Reading an antibody interface with a glutaredoxin

The starting design is an antibody Fv whose VH and VL domains sit against loops and neighboring helices of a glutaredoxin from Lachnospiraceae. Every structure and outcome here is computed, and none has been checked by experiment.

Target sequence: MRVTLIGSHLCPDTVAAMNRLLAEGAEIEYKDILSCHRDLREYLNLRDNSPVFDEVRGTDRLGVPCFITEDGTVTLDIADVLGHR

Starting design: VH: QVQLVQSGAEVKKPGASVKVSCKASGYTFNSHHIHWVRQAPGQGLEWMGWIIPAIPYTNFAQIFQGRVTLTRDTSISTAYMDLNRLKSDDTAVYYCARLEVDEEEYHIVGMDVWGAGTTVTVSS VL: DIQMTQSPSSLSASVGDRVTITCQASQDIDDYLNWYQQQPGKAPKLLIYDASTLQTGVPSRFSGSGSGTDFTFTISSLQPEDIGTYYCQQNHDGYTFGGGTKLEIK

Backbone model:
């Protein structure tokens, strides 16, 4: 399976998600929100506009790790990614 | 004191490979990206790529795709740059540098700490 | 790919002079531009980030300005230790250095 993982290298849950997806044989495109300004802006666009982030907006939580499946589905739940196996 | 200490100078033949090490100290190694930048004699700085040690994950300048490999060993806080199929125009000083970010403001600062550089000479 | 063009490629100035270096991006990079100094025989040193913000410990004679595609780096009063090569670098999309400006003291 192929998935985009948006996260932060300072987030333990991002590291755990990466390890879990690799163990399941996933092909991962990883984007760290603090790699360059383009990656940061792509994350902020999702956080600002996707309904998946409704409970995150207005809090001090980032909503990472965030997953985008091959069909473009955005989810914060790794189970949604792994359930297609 | 934050430091990046690089391995010593290398002399190589065309077609060979080189591995440069970059040992970090004075900070939590996994908390920063490590960038690699080279500088040919008398020339400017050329960005090669970065590694995120905690993940790990790498990204490279297009010109280096397929020739450069970035790795790390977190147990000794060391990043590595491997360049294969060396050509004479790969003769350069190779730097590692730490990326500084401001997490509180979601801000990317820049390469705030650099190694002293590793001279790689490729000659027949 | 974002290209960075610096000018001049070299310049010579006297101690006390005001020195100006420019950098032009091939596309709009907002203010996501850094300036580095490389003294002879040394590794580069970060001076300015986000076009105009001085890195901690950098003397106030150094300044930067600009946004979009046109950026300027200034030394208000040149000192002997300012000899070296100055590089701009965009970090808007990937990382790209300018060609550098070699500064000599006459």
């Amino acid at each position: 399976m192929r998935v985009t993982l948006i996260g932060s290298h300072l987030c333990p849950d991002t590291v755990a998600a990466m390890n879990r997806l690799l163990a399941e044989g996933a092909e991962i495109e990883y984007k760290d929100i603090l790699s360059c300004h383009r990656d940061l802006r792509e994350y902020l666009n999702l956080r600002d506009n996707s309904p998946v982030f409704d409970e995150v907006r207005g809090t001090d939580r980032l909503g990472v790790p965030c997953f985008i499946t091959e069909d473009g589905t955005v989810t914060l739940d790794i189970a949604d990614v792994l359930g297609h196996r | 004191q934050v430091q990046l200490v690089q391995s010593g100078a290398e002399v190589k033949k065309p077609g060979a490979s080189v591995k440069v090490s970059c040992k970090a100290s004075g900070y939590t190694f996994n908390s920063h990206h490590i960038h690699w930048v080279r500088q040919a004699p008398g020339q400017g700085l050329e960005w090669m790529g970065w590694i995120i040690p905690a993940i790990p994950y790498t990204n490279f300048a297009q010109i280096f795709q397929g020739r450069v490999t970035l790795t790390r060993d977190t147990s000794i806080s060391t990043a590595y740059m491997d360049l294969n199929r060396l050509k004479s125009d790969d003769t350069a000083v190779y730097y590692c540098a730490r990326l500084e970010v401001d997490e509180e403001e979601y801000h990317i600062v820049g390469m705030d700490v650099w190694g002293a550089g590793t001279t790689v000479t490729v000659s027949s | 790919d974002i290209q960075m063009t610096q000018s001049p490629s070299s310049l010579s100035a006297s101690v006390g002079d005001r020195v100006t270096i420019t950098c032009q991006a091939s596309q709009d990079i907002d203010d996501y531009l850094n300036w580095y100094q490389q003294q002879p025989g040394k590794a580069p040193k970060l001076l300015i980030y986000d076009a105009s913000t001085l890195q901690t410990g950098v003397p106030s004679r150094f300044s930067g300005s600009g946004s979009g595609t046109d950026f300027t780096f200034t030394i208000s009063s040149l000192q002997p230790e300012d000899i070296g090569t100055y590089y701009c670098q965009q970090n808007h999309d990937g990382y790209t250095f300018g060609g550098g400006t070699k500064l000599e003291i006459k």

Numbering is sequential along each chain. Binder residues carry a VH or VL prefix, and all others belong to the target. VH covers H9, L10, M18, Y30 and much of the stretch from D32 to H37, while VL meets S35, H37, R38 and R41. Each mutant is built on the running best, initially the starting design.

What does VH H33F do, given that the histidine hydrogen-bonds to H9 and lies against D32 and S35? Predicted binding is about the same, so the starting design stays. Phenylalanine loses the hydrogen bond, keeps the same neighbors and adds L34. The extra nonpolar contact may offset the lost polar one.

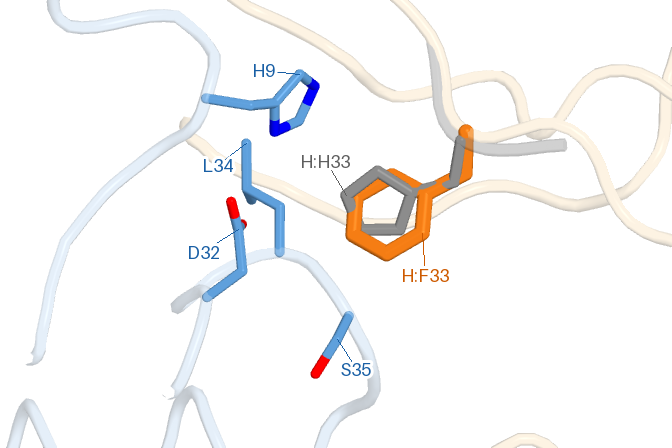
VH H33F is shown with H9, D32, L34 and S35, with the old side chain gray, the new one orange and the target's residues blue. The close-ups each come from a single predicted structure, whose polar contacts are dashed; a bond that most other predictions lack is treated as absent in the text.

VH Y57 rests against Y30. How does VH Y57L fare? The mutant is predicted to bind much more weakly. No reliable bound arrangement emerges, so there are no new contacts to read, but leucine may be a poor substitute for a broad aromatic face beside Y30.

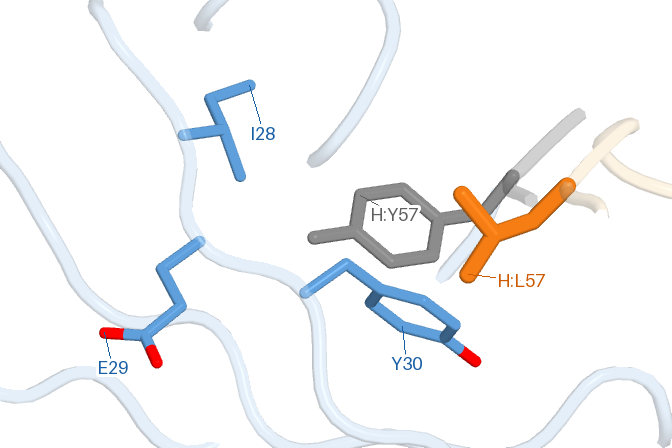
VH Y57L is shown with I28, E29 and Y30.

What follows from VH H33P/V101I, which replaces the histidine bonded to H9 and a valine touching L34? The pair is computed to be favorable and becomes the running best. Proline touches H9 and S35, isoleucine keeps L34, and VH I52, VH L99 and VH I108 all gain contact with S35. A compact residue at VH 33 may let its neighbors close around that serine, outweighing lost VL links to H37 and R41, though neither swap is tested alone.

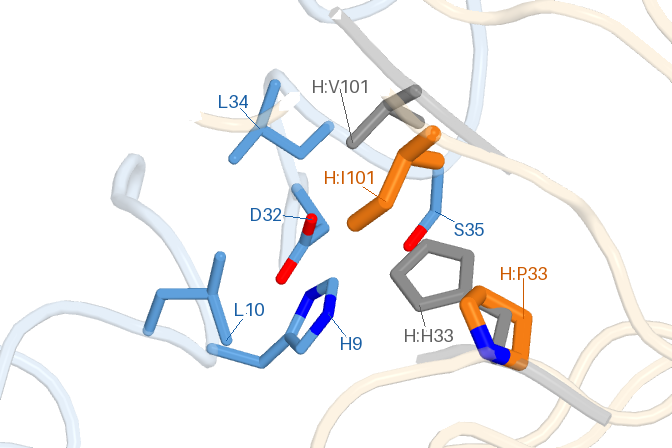
VH H33P/V101I is shown with H9, D32, L34 and S35.

VH I101 now touches L34, and VH I108 lies along L34 through H37. What is the effect of VH I101W/I108K? It is computed to be strongly unfavorable, leaving no trustworthy model of the complex. Tryptophan may crowd the loop, or lysine may bury a charge without a partner.

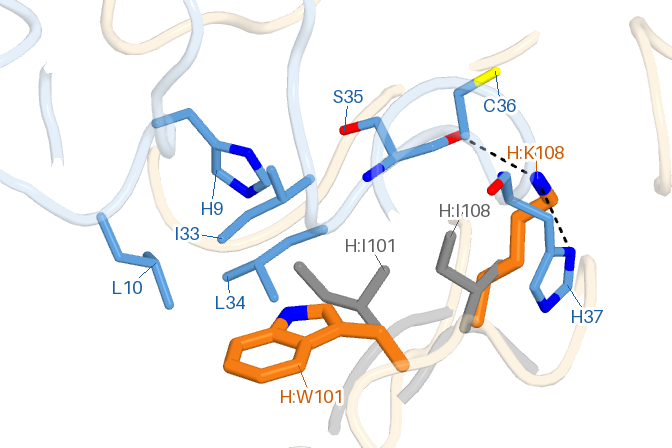
VH I101W/I108K is shown with H9, L10 and I33 through H37.

How does VH A54S/I55G/Y106M compare? The alanine grazes H9, the isoleucine contacts H9, M18 and Y30, and the tyrosine covers I33, L34 and L62. This mutant is predicted to bind far more weakly. Serine still only grazes H9, glycine makes no lasting contact, and methionine retains just L62. VH Y57 gains M18 but loses a hydrogen bond to the Y30 backbone. Thinner coverage of two hydrophobic patches is the likely cost.

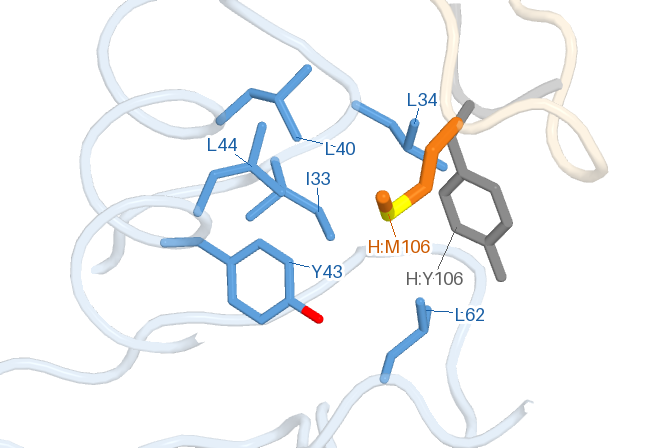
VH Y106M is shown with I33, L34, L40 and L62.

VH A54 skims H9, VH E103 leans on L10, and VL Y95 hydrogen-bonds to the S35 backbone. What happens with VH A54G/E103A plus VL Y95F? The combination is predicted to bind more tightly and is carried forward. All the new contacts are light: glycine with V15, alanine with L10 and L34, and phenylalanine with S35. VH P33 also loses H9, so the contacts do not explain the gain. Removing a charge beside the target's leucines is one possibility.

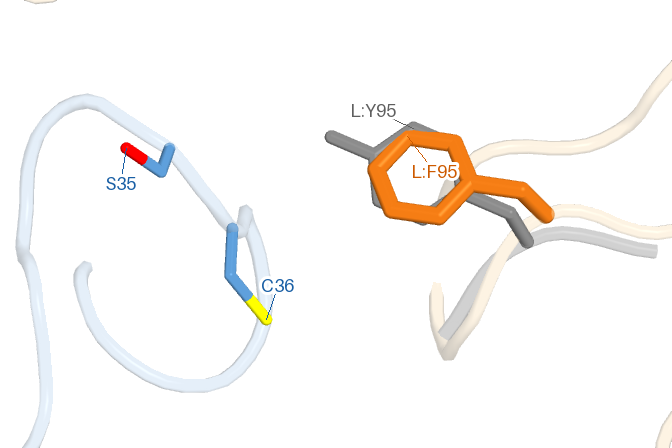
VL Y95F is shown with S35 and C36.

What about VH S31T/Y57S/I108R, at positions that respectively make a backbone hydrogen bond to H9, touch Y30 and line L34 through H37? The result is computed to be highly unfavorable, with no dependable placement on the target. Losing the ring at VH 57 and putting a positive charge at VH 108 both echo earlier setbacks, but the blame cannot be divided among the swaps.

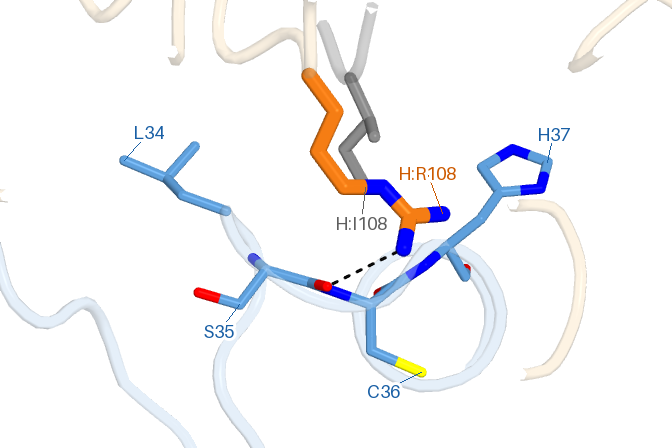
VH I108R is shown with L34, S35, C36 and H37.

VH I52 contacts H9 and D32, VH L99 meets S35, and VL N91 meets H37. Where does VH I52T/L99I with VL N91H lead? It leads to a mutant predicted to bind much more weakly. Threonine keeps H9 and hydrogen-bonds to S35 but leaves D32, isoleucine loses S35, and histidine only brushes H37. The new hydrogen bond and the return of VH P33 to H9 apparently cannot repay the looser fit.

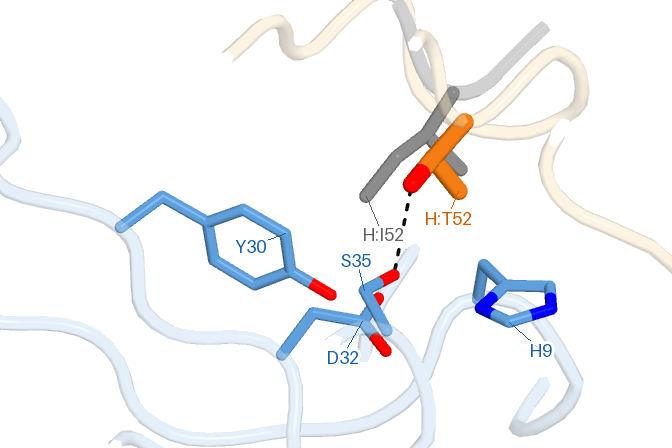
VH I52T is shown with H9, Y30, D32 and S35.

VH T58 has no lasting contact with the target. What does VH T58S do? This swap is computed to be favorable and joins the running best. Serine makes no lasting contact either, so the interface offers no direct explanation. An effect on the shape of the loop carrying VH I55 and VH Y57 is conceivable.

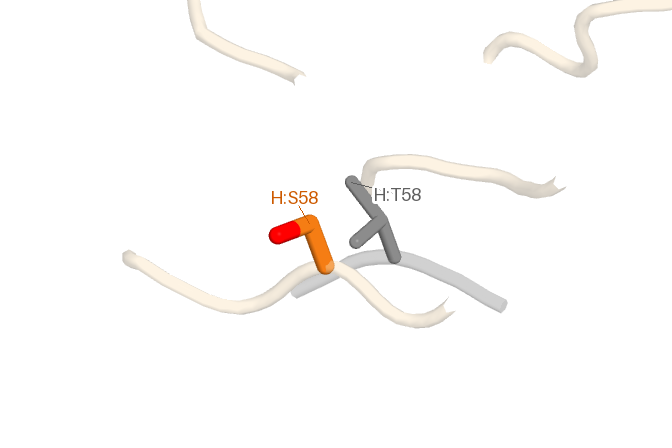
VH T58S is shown with no target residue near enough to draw.

VH P33 by now only brushes S35. How does VH P33F turn out? The mutant is predicted to bind far more weakly. The ring reaches H9, D32, L34 and S35, and VL D30 regains a salt bridge to R41, yet VH I52 loses D32 while VH L99 and VH I108 lose S35. Phenylalanine probably displaces these neighbors. That would fit its earlier tie with histidine, where one ring simply replaces another.

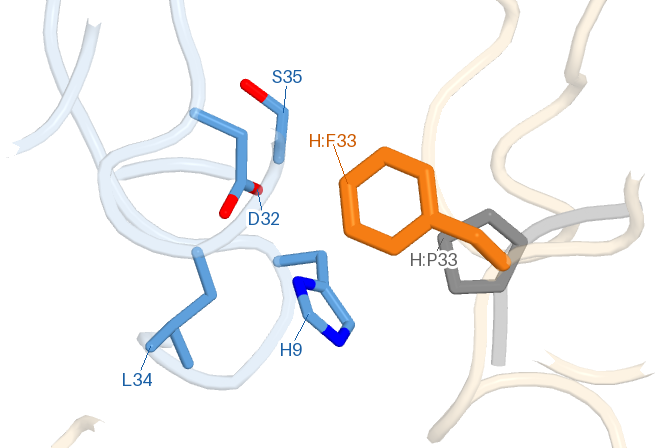
VH P33F is shown with H9, D32, L34 and S35.

What comes of VH I55A with VL Y32H, where the isoleucine spans H9, V15, M18 and Y30 and the tyrosine sits against H37? Together they are computed to be very unfavorable. Histidine keeps H37, but alanine falls short of V15 and M18. VH P56 also leaves L22, and VL D93 loses its salt bridge to R41. As with glycine, shortening VH 55 plausibly uncovers the helix, although neither case isolates that swap.

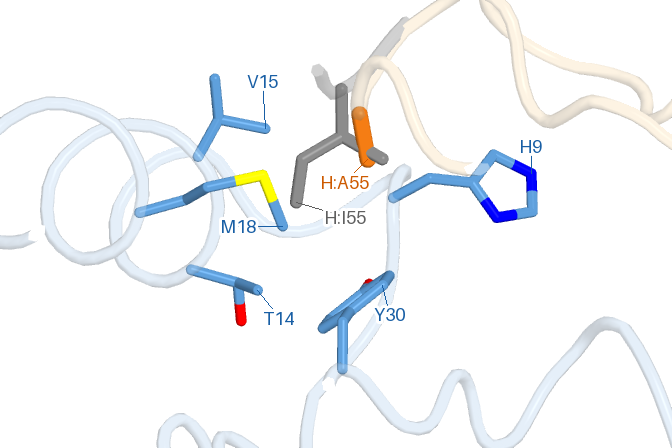
VH I55A is shown with H9, V15, M18 and Y30.

VH N30 lightly touches H9, as VH P33 does S35. What is the result of VH N30F/P33V? The mutant is predicted to bind more weakly. Phenylalanine stays at the fringe of H9 and valine settles against S35, while contacts with L22 and I33 and the R41 salt bridge drop away elsewhere. Proline may hold a loop shape that suits the wider interface, though the added phenylalanine could also contribute.

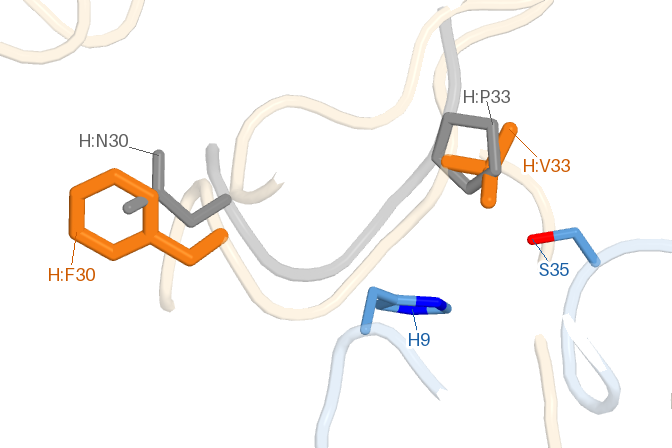
VH N30F/P33V is shown with H9 and S35.

How does VH S31Y/H107L fare, when the serine's backbone hydrogen-bonds to H9 and the histidine has no persistent target contact? Predicted to bind more tightly, it becomes the running best. Tyrosine preserves the backbone bond and adds contact with L10, while leucine stays off the target. Covering the nonpolar L10 is a plausible reason, but an indirect benefit from VH L107 cannot be excluded.

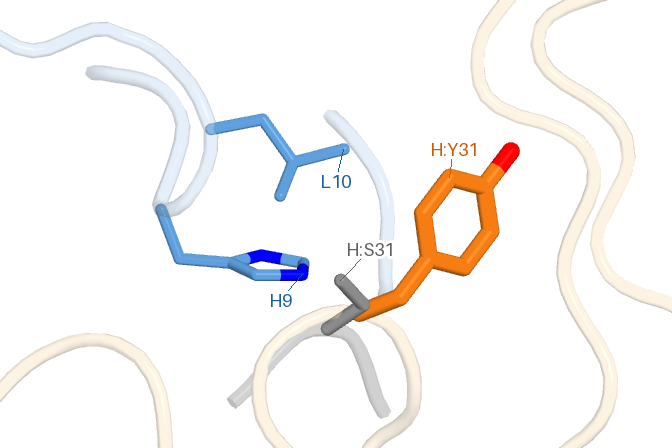
VH S31Y is shown with H9 and L10.

VH I108 still runs along L34, S35, C36 and H37. What does VH I108Y bring? The swap is computed to be strongly unfavorable. Tyrosine keeps S35 and H37 but loses L34 and C36. VH I101 picks up L34 and VL N91 hydrogen-bonds to H37, while the R41 salt bridge disappears. Taken with the lysine and arginine mutants, this suggests a site shaped for a compact, branched hydrophobic side chain.

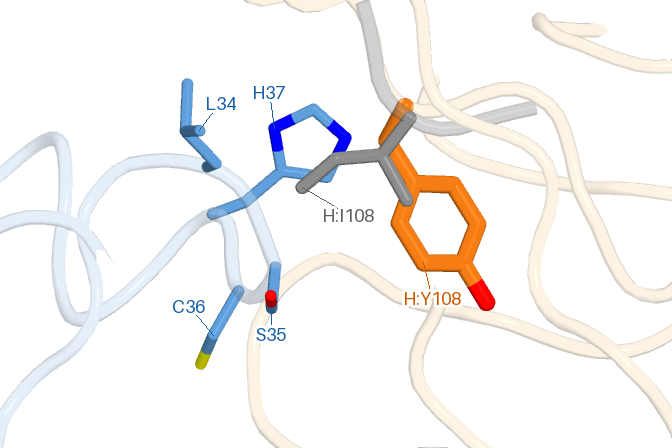
VH I108Y is shown with L34, S35, C36 and H37.

What happens in VH Y31Q/I101N, which replaces the tyrosine on H9 and L10 and an isoleucine now skimming H9, L34 and S35? This mutant is predicted to bind more weakly. Glutamine retains the tyrosine's contacts and asparagine hydrogen-bonds to the L34 backbone, but VH W50 loses C36 and VH P56 loses L22. Beside these leucines, the amides may pay more to shed water than they recover.

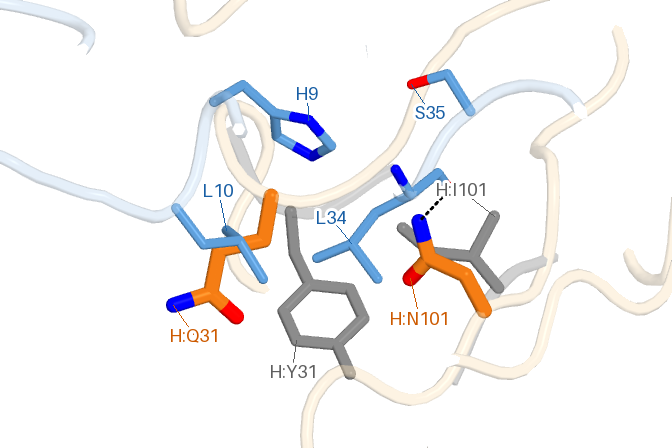
VH Y31Q/I101N is shown with H9, L10, L34 and S35.

VH Y57 lies on Y30, and VH A103 now rests on L34. How does VH Y57I/A103I compare? It is computed to be markedly unfavorable. VH I57 trades Y30 for M18 and I28, VH I103 shifts to L10, and VH I55 loses T14 and M18. Given the leucine result at VH 57, the missing aromatic ring is a likely contributor.

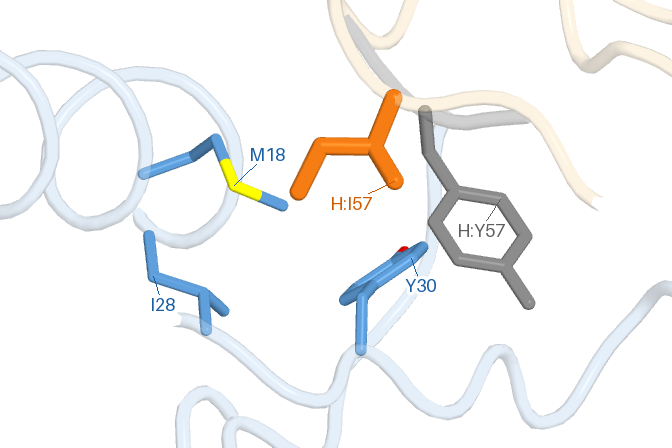
VH Y57I is shown with M18, I28 and Y30.

What does VL Y32F change, with the tyrosine lying against H37? Predicted binding is essentially unchanged, and the running best keeps tyrosine. Phenylalanine holds the same contact, and VL D93 gains a salt bridge to R38. The hydroxyl appears to add little in this setting.

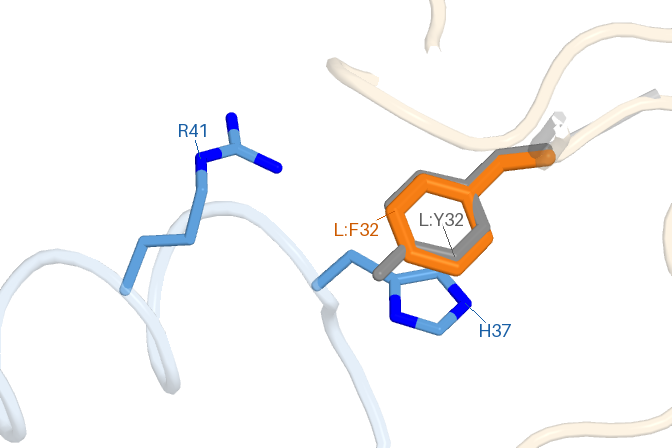
VL Y32F is shown with H37 and R41.

VH L99 now makes only glancing contact with S35. What follows from VH L99G? The mutant is predicted to bind more weakly. Glycine has no lasting contact, VH Y106 loses I33, VH I101 gains L34, and VL D93 switches its salt bridge from R41 to R38. The leucine may brace the third VH binding loop, a role that glycine, and perhaps the earlier isoleucine, fills less well.

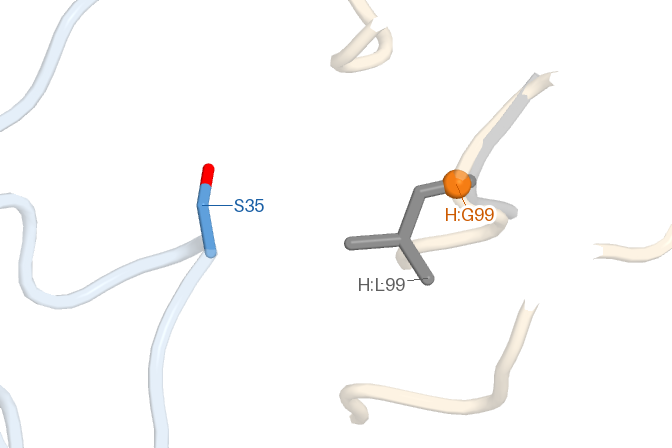
VH L99G is shown with S35.

The best design overall carries VH S31Y/H33P/A54G/T58S/V101I/E103A/H107L and VL Y95F. It is predicted to bind much more tightly than the starting design, and its interface is modelled with confidence.

Final design: VH: QVQLVQSGAEVKKPGASVKVSCKASGYTFNYHPIHWVRQAPGQGLEWMGWIIPGIPYSNFAQIFQGRVTLTRDTSISTAYMDLNRLKSDDTAVYYCARLEIDAEEYLIVGMDVWGAGTTVTVSS VL: DIQMTQSPSSLSASVGDRVTITCQASQDIDDYLNWYQQQPGKAPKLLIYDASTLQTGVPSRFSGSGSGTDFTFTISSLQPEDIGTYYCQQNHDGFTFGGGTKLEIK

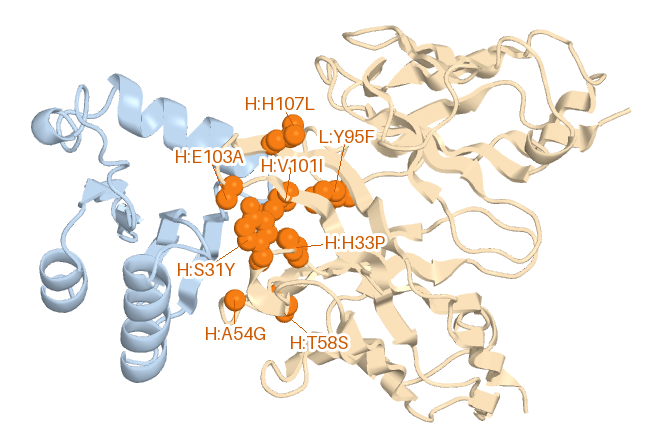
The whole final complex is shown with the target pale blue, the binder pale orange and the side chains that differ from the start as orange spheres.

The predictions favor close, largely nonpolar coverage of two regions of this target. Around H9, L10, M18 and Y30, they favor isoleucines at VH 52 and VH 55, an aromatic ring at VH 57, and a tyrosine at VH 31 that covers L10 while its backbone bonds to H9. Along I33 through H37, they favor isoleucine at VH 108, flanked by VH W50 and by VH Y106, which extends to L40 and L62. Single swaps give the firmest support to VH Y57, VH I108 and the compact VH P33, and also back VH L99 and VH S58 in what seem to be supporting roles. At the polar edge, tyrosine or phenylalanine at VL 32 suits H37, while VL H92 and VL D93 engage the arginines R38 and R41.

The predictions argue against a bulky ring at VH 33 or VH 108, loss of the ring at VH 57, and glycine at VH 99. With less certainty, since the swaps come in groups, they also disfavor shortening VH 55, a positive charge at VH 108, and polar side chains beside L10 and L34. An added hydrogen bond or salt bridge is not enough to improve predicted binding when the surrounding fit loosens.